# Substitutions in a minibinder against ADP-ribose pyrophosphatase

The target was ADP-ribose pyrophosphatase from Actinomycetes.

Target sequence: MATNEEQTRWIVHGERLIYDNRWIRLGLVDVAIPDGERFEHHVVHLDRAAIAVVVDDQNRVLLMWRHRFLADRWGWELPGGLIDAGEDAMATAAREVEEETGYRPKEIEHLITYQPMAGMVDSEHNLFLVRGAELVGKPTGEIEADLIEWVPMSEIPDMIARGDIWTSGTLIGLYAARDRLNGVSA

Starting binder sequence: SRRIEMDRALLKTAADLISNPKEYGLSGEILLPIVSILMEYMSPDNQRAIKESLERNREKYES

Folding the sequences together gives this model.
């Protein structure tokens, strides 16, 4: 069935920033829906993010056991962080892996790009697949995971099912990486 | 460090919005999700400070 894209397109007339600093921009987007309703919609602009799925030659994934205080809940998460102004997304992924885990990536390729909350948050998330990494030191990041482990990919479905992996960036990254690796195994 | 500077900026941003929501066109229905988004990236100490600020300023964003 053909879509009615023009009948369902929201029209953006502009945006004004109502709060801003180096890291956070809060804006009001002037938008109209197809039936003529026009209103301002809040949007939060944050820096882009880079996240890495680091796999080794034994089909293990590098994960960090972290506490998330809002849910008061522990979980396994992928390394990653916000992309500094002027820094390349792939370079950020490499830097965050080394800083958070002590492992230096070898081969890096882009996996997917997504928005974390498309209706309200503009913070492009860039996922990378890293094939191989070398331990070069201890983690130097300020907020440390409790544990850093190489986890066999075969265990990940059970870990997800029991709730040990529960944050969206990690889930999306692990599913996307598994699809990519299965797609190239032939 | 960069994370400390970001943590301060997140705290200041959330505190400013909570203290003066009408200046920024924020009802409680909009303010609270935005503050929740900012808190995602804050240190635990600053998150507690923001939760306390929300309580102190409840009358400013609830009608």
């Amino acid at each position: 069935m053909a879509t009615n894209e023009e009948q369902t397109r929201w029209i953006v007339h502009g945006e004004r920033l109502i709060y801003d600093n180096r890291w956070i921009r809060l804006g009001l987007v002037d938008v109209a829906i197809p039936d003529g309703e026009r209103f301002e919609h809040h949007v939060v602009h944050l820096d882009r993010a880079a996240i890495a799925v680091v796999v080794d030659d034994q089909n293990r994934v590098l994960l960090m056991w972290r506490h998330r205080f809002l849910a008061d809940r522990w979980g396994w998460e992928l390394p990653g962080g916000l992309i500094d102004a002027g820094e390349d997304a792939m370079a950020t992924a490499a830097r965050e892996v080394e800083e958070e885990t002590g492992y230096r990536p070898k081969e890096i390729e882009h996996l997917i790009t997504y928005q974390p909350m498309a209706g309200m948050v503009d913070s492009e998330h860039n996922l990378f697949l890293v094939r191989g990494a070398e331990l070069v030191g201890k983690p130097t990041g300020e907020i440390e995971a409790d544990l850093i482990e190489w986890v066999p990919m075969s265990e990940i479905p059970d870990m997800i099912a029991r709730g040990d992996i529960w944050t969206s960036g990690t889930l999306i990254g692990l599913y996307a990486a598994r699809d990519r690796l299965n797609g190239v195994s032939a | 460090s960069r994370r400390i500077e970001m943590d301060r900026a997140l705290l200041k941003t959330a505190a400013d919005l909570i203290s003066n929501p009408k200046e920024y066109g924020l009802s409680g229905e909009i303010l609270l999700p935005i503050v929740s988004i900012l808190m995602e990236y804050m240190s635990p100490d600053n998150q507690r400070a923001i939760k306390e600020s929300l309580e102190r300023n409840r009358e400013k964003y609830e009608s």

Every structure and effect described here came from computational prediction, not measurement.

## Step 1: D16S+Y24W+S36R

In the starting binder, D16 on helix 1 hydrogen-bonded to target Y19, loop residue Y24 lay against target I18 and Y19, and S36 on helix 2 grazed target L70. Together, the three substitutions were predicted to weaken binding greatly.

The variant could not be placed on the target with confidence, so there were no new contacts to read. Disturbing two partners of target Y19 may have been costly, but no single substitution could be blamed. The starting design remained the running best.

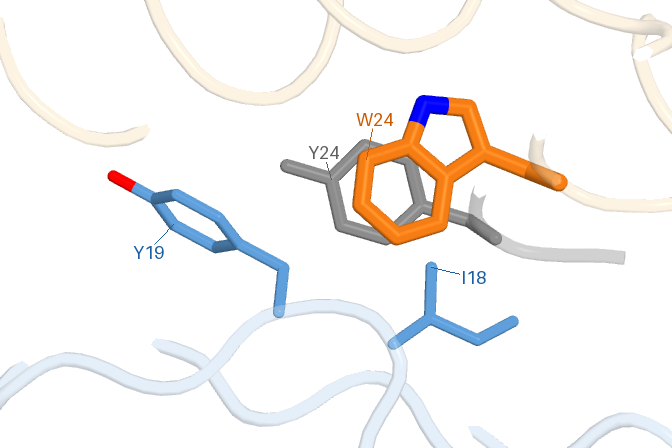
Binder Y24W, with the old side chain in gray, the new one in orange, and target I18 and Y19 in blue. Only one of the repeated predictions is pictured each time, with dashes for its possible hydrogen bonds; some don't hold up in repeat predictions, and the text doesn't count them.

## Step 2: L10F

Binder L10, on helix 1, rested against target I24. In the L10F variant, the predicted association with the target was far stronger than in the running best, and the substitution was carried forward.

The phenylalanine kept target I24 and also reached W23, L46 and L82. Its broad ring probably filled a hydrophobic hollow that leucine had left partly empty.

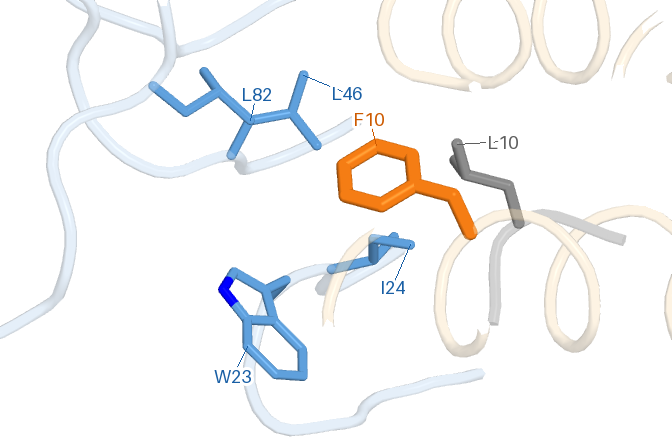
Binder L10F with target W23, I24, L46 and L82.

## Step 3: L38E

Binder L38 met target I24 from helix 2. The computed binding outlook for L38E was strongly negative relative to the running best, so leucine stayed.

No reliable binding arrangement emerged. The likely difficulty was putting a carboxylate against a nonpolar side chain, where it would shed water without gaining a polar partner.

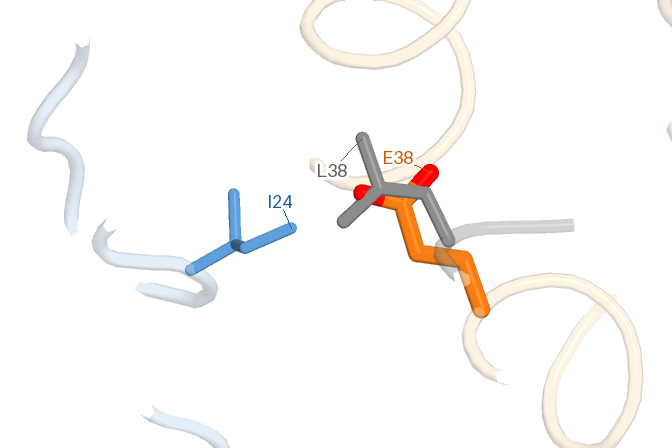
Binder L38E with target I24.

## Step 4: R2K+E5S+I34V

On helix 1, binder R2 formed a salt bridge with target D84 while lying near the like-charged target R22. Binder E5 paired with that arginine and leaned on target W23, and I34 on helix 2 contacted target L26, V44 and M120. With R2K+E5S+I34V on the binder, predicted binding fell below the running best, and the set was dropped.

Lysine preserved the bridge to target D84, but serine lost the charge pair and only brushed W23, while valine retained just V44. Either shortened side chain could have accounted for the decline.

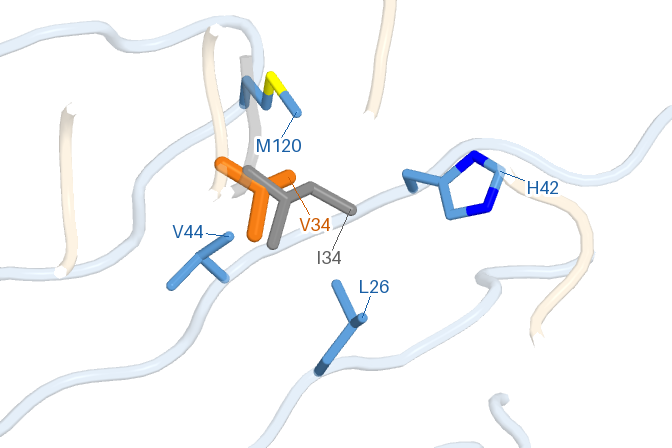
Binder I34V with target L26, H42, V44 and M120.

## Step 5: Y24N

The binder's loop residue Y24 covered target I18 and Y19. Y24N was predicted to be highly unfavorable compared with the running best, and tyrosine was retained.

Asparagine made only glancing contact with target I18 and H42 and no longer reached Y19. A short polar amide apparently could not replace the packing surface of an aromatic ring.

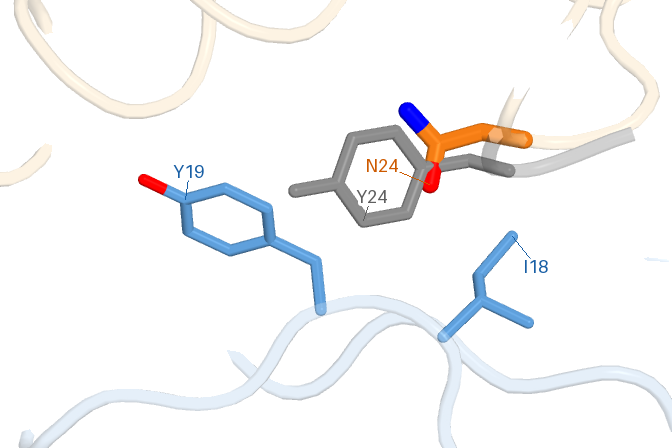
Binder Y24N with target I18 and Y19.

## Step 6: Y41F

Binder Y41, on helix 2, sat against target L46 and L82. Removing its hydroxyl through Y41F was predicted to weaken binding, leaving the running best unchanged.

Phenylalanine touched the same leucines. Elsewhere, binder Y24 gained a backbone hydrogen bond to target H42, and binder S36 settled against target L70. These contacts did not explain the loss, although the result suggested that the hydroxyl mattered.

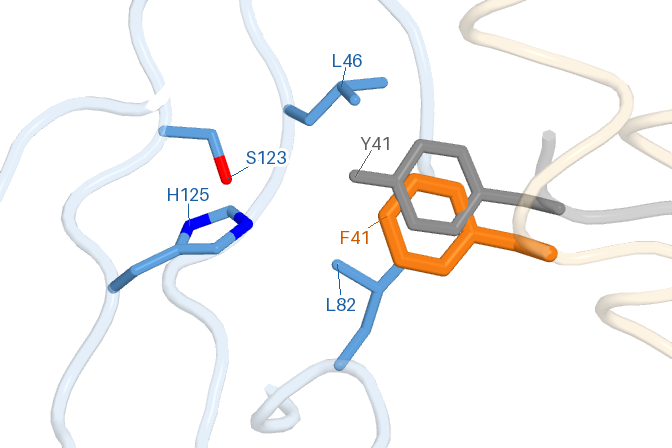
Binder Y41F with target L46, L82, S123 and H125.

## Step 7: R2F+M6L+D7G

All three positions lay on binder helix 1: R2 paired with target D84, M6 contacted target W23 and L82, and D7 sat near the like-charged target E142. In the R2F+M6L+D7G variant, modelled binding was much weaker than in the running best, and none of the substitutions was kept.

The binder's placement was too uncertain to assign contacts. Phenylalanine could not have kept the salt bridge, and glycine may have loosened the helix, but the effects were not separable.

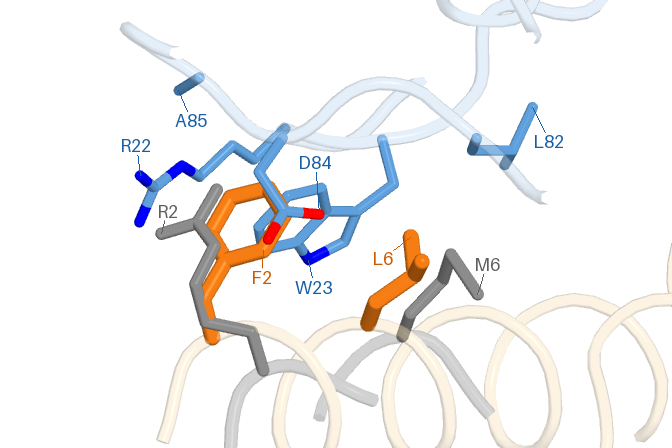
Binder R2F+M6L with target R22, W23, L82, D84 and A85.

## Step 8: M39A

Binder M39, on helix 2, leaned on target F69. The computed binding outlook for M39A was positive, and it joined L10F in the running best.

Alanine still touched target F69. Binder Y24 gained its backbone hydrogen bond to target H42, while binder E40 lost a salt bridge to target R68. A methyl group may have let the helix seat more comfortably against the target's ring. The hydrogen bond alone was an unconvincing explanation, since it had also appeared with Y41F.

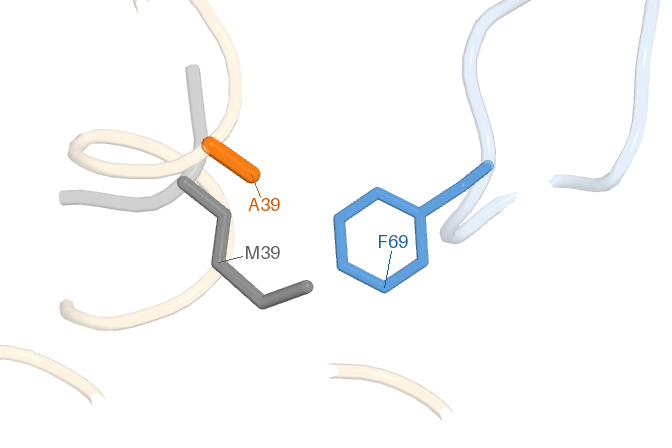
Binder M39A with target F69.

## Step 9: F10L+K12R+Y41F

In the running best, binder F10 nestled among target W23, I24, L46 and L82, K12 on helix 1 skimmed target Y19, and Y41 contacted target L82. With F10L+K12R+Y41F, predicted binding dropped steeply, and the set was discarded.

Leucine reached only target I24, arginine stayed peripheral, and binder D16 lost its hydrogen bond to target Y19. Binder F41 met target A49, G81 and L82, and other packing appeared elsewhere, without compensating. Given step 2, losing the ring at position 10 was probably a major cost, with Y41F perhaps adding to it.

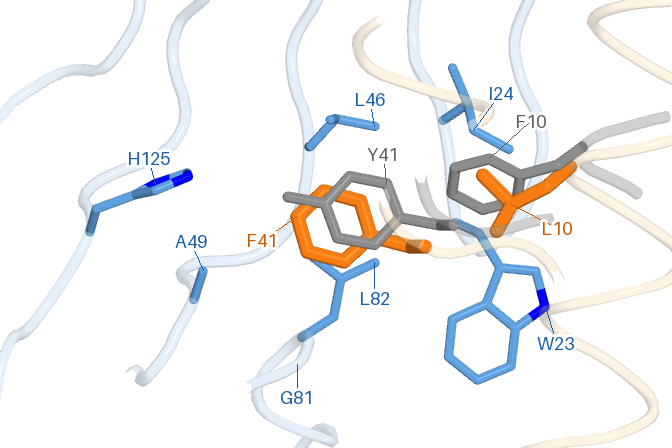
Binder F10L+Y41F with target W23, I24, L46, A49, G81, L82 and H125.

## Step 10: M6Y

Binder M6 lay against target W23 in the running best. M6Y was computed to be unfavorable for binding, so methionine stayed.

Tyrosine contacted both target W23 and L82. Nearby, binder R2 came against target W23, and binder R3 traded its salt bridge with target E99 for one with E100. The rigid ring may have nudged this end of helix 1 aside, though the contacts offered no clear cause.

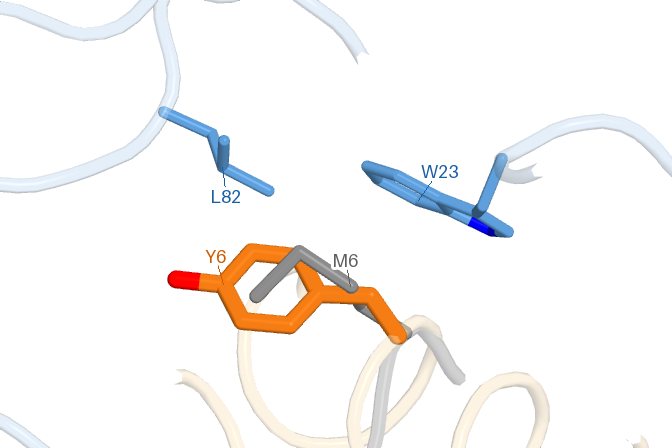
Binder M6Y with target W23 and L82.

## Step 11: A39R

Binder A39 presented its methyl group to target F69. The A39R substitution was predicted to weaken binding sharply and was not carried forward.

Arginine also contacted target F69, and the bridge between binder E40 and target R68 returned. However, binder Y24 lost its hydrogen bond to target H42, and binder R3 its bridge to target E99. With alanine ahead of both methionine and arginine, the site seemed to prefer a small residue; positive charge near target R68 may have been a further penalty.

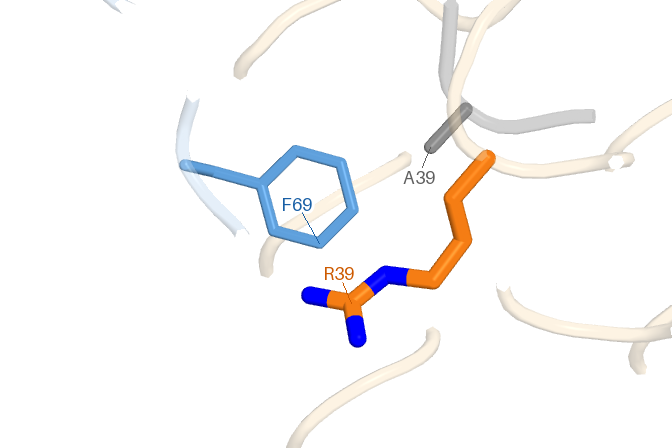
Binder A39R with target F69.

## Step 12: F10L+I30T+A39M

Binder F10 occupied the hollow formed by target W23, I24, L46 and L82, while on helix 2, I30 touched target H42 and A39 touched target F69. In the F10L+I30T+A39M variant, the predicted interaction was far weaker than in the running best, which was retained.

Leucine again held only target I24, threonine scarcely reached H42, and methionine stayed on F69. Undoing two individually favorable substitutions probably explained the fall, leaving the effect of I30T unknown.

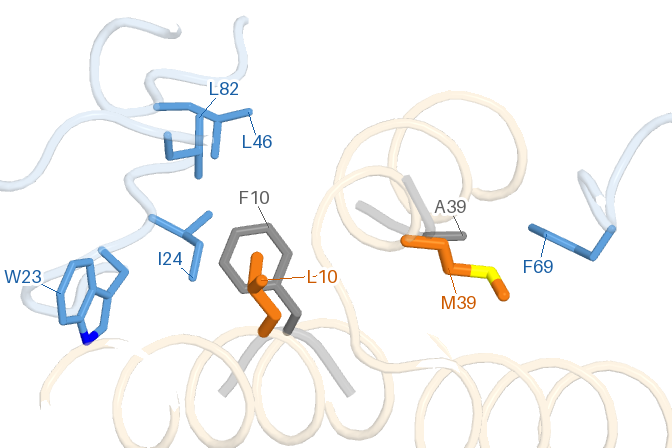
Binder F10L+A39M with target W23, I24, L46, F69 and L82.

## Step 13: K12Y

Binder K12 made only marginal contact with target Y19. With K12Y on the binder, predicted binding was down against the running best, and lysine was kept.

Tyrosine engaged target Y19 no more closely. Binder P33 gained contact with target M120, but binder D16 lost its hydrogen bond to target Y19, as it had in the variant containing K12R. A bulkier residue at position 12 may have disturbed that neighboring bond.

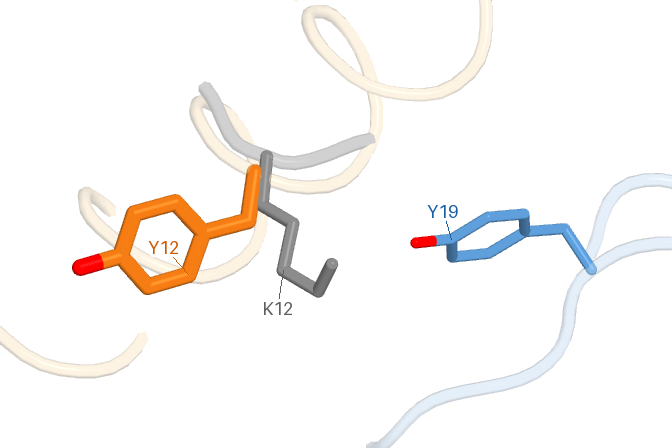
Binder K12Y with target Y19.

## Step 14: I30V

Binder I30 rested on target H42. I30V had essentially no predicted effect on binding, and the running best stood.

Valine maintained that contact, and binder L54 came against target F69. The extra carbon of isoleucine evidently contributed little here.

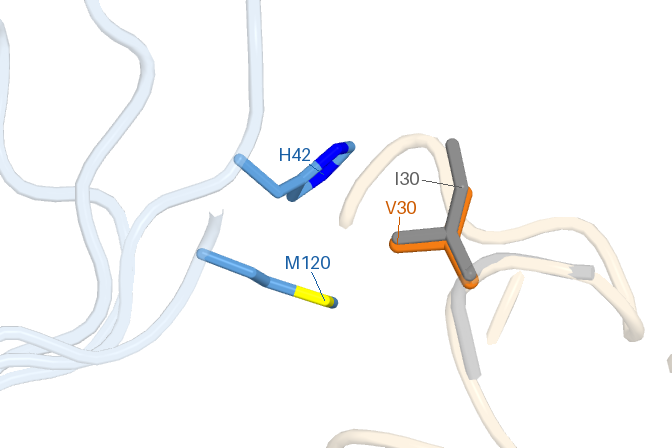
Binder I30V with target H42 and M120.

## Step 15: G25H+I30T+P44S

Binder G25, in the loop, grazed target H42, I30 lay against the same histidine, and P44 on helix 3 had no consistent target partner. Together, these substitutions were predicted to strengthen binding, and the variant became the running best.

The new histidine packed against target L28, threonine lightly touched target H42 and M120, and serine just reached target E144. The added loop contact was a plausible source of the gain, but replacing proline could also have eased helix 3, and none of the three was tested alone.

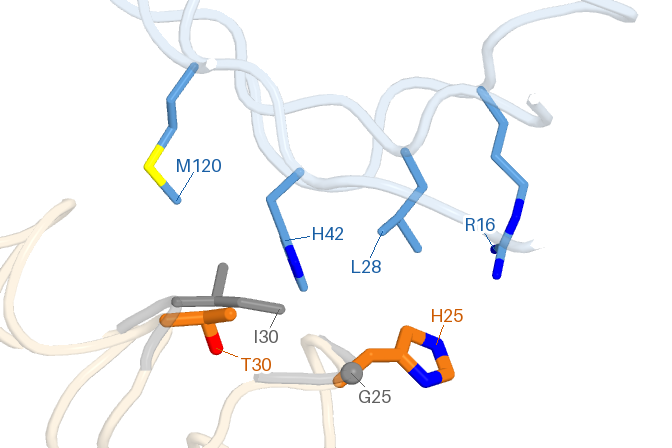
Binder G25H+I30T with target R16, L28, H42 and M120.

## What this target wants from a binder

The overall best design carried L10F+G25H+I30T+M39A+P44S. It had a confidently modelled interface and was predicted to bind far better than the starting design.

Final binder sequence: SRRIEMDRAFLKTAADLISNPKEYHLSGETLLPIVSILAEYMSSDNQRAIKESLERNREKYES

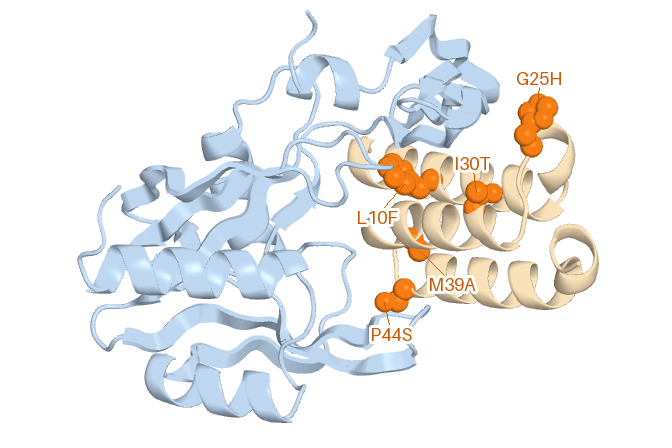
The final complex, with the target in pale blue, the binder in pale orange, and side chains that differ from the start as orange spheres.

The predictions favored a well-filled hydrophobic center, above all phenylalanine at binder position 10 against target W23, I24, L46 and L82. Beside it, they preferred nonpolar leucine at 38, tyrosine over phenylalanine at 41, and flexible methionine over tyrosine at 6. They also favored aromatic Y24 in the binder loop over target I18 and Y19, and a small residue at binder position 39 facing target F69.

Support was less direct for binder I34 and H25, the hydrogen bond from binder D16 to target Y19, and the charged start of helix 1, where binder R3 finally paired with target E96, E99 and E142. Binder position 30 appeared tolerant, accepting valine alone and threonine in combination.

The predictions argued against losing the binder's rings at 10 or 24, placing an acid at 38, or adding bulk at 12 or 39. Several poorer variants gained contacts, so the modelled preference seemed to be for side chains matched to each site in size and polarity.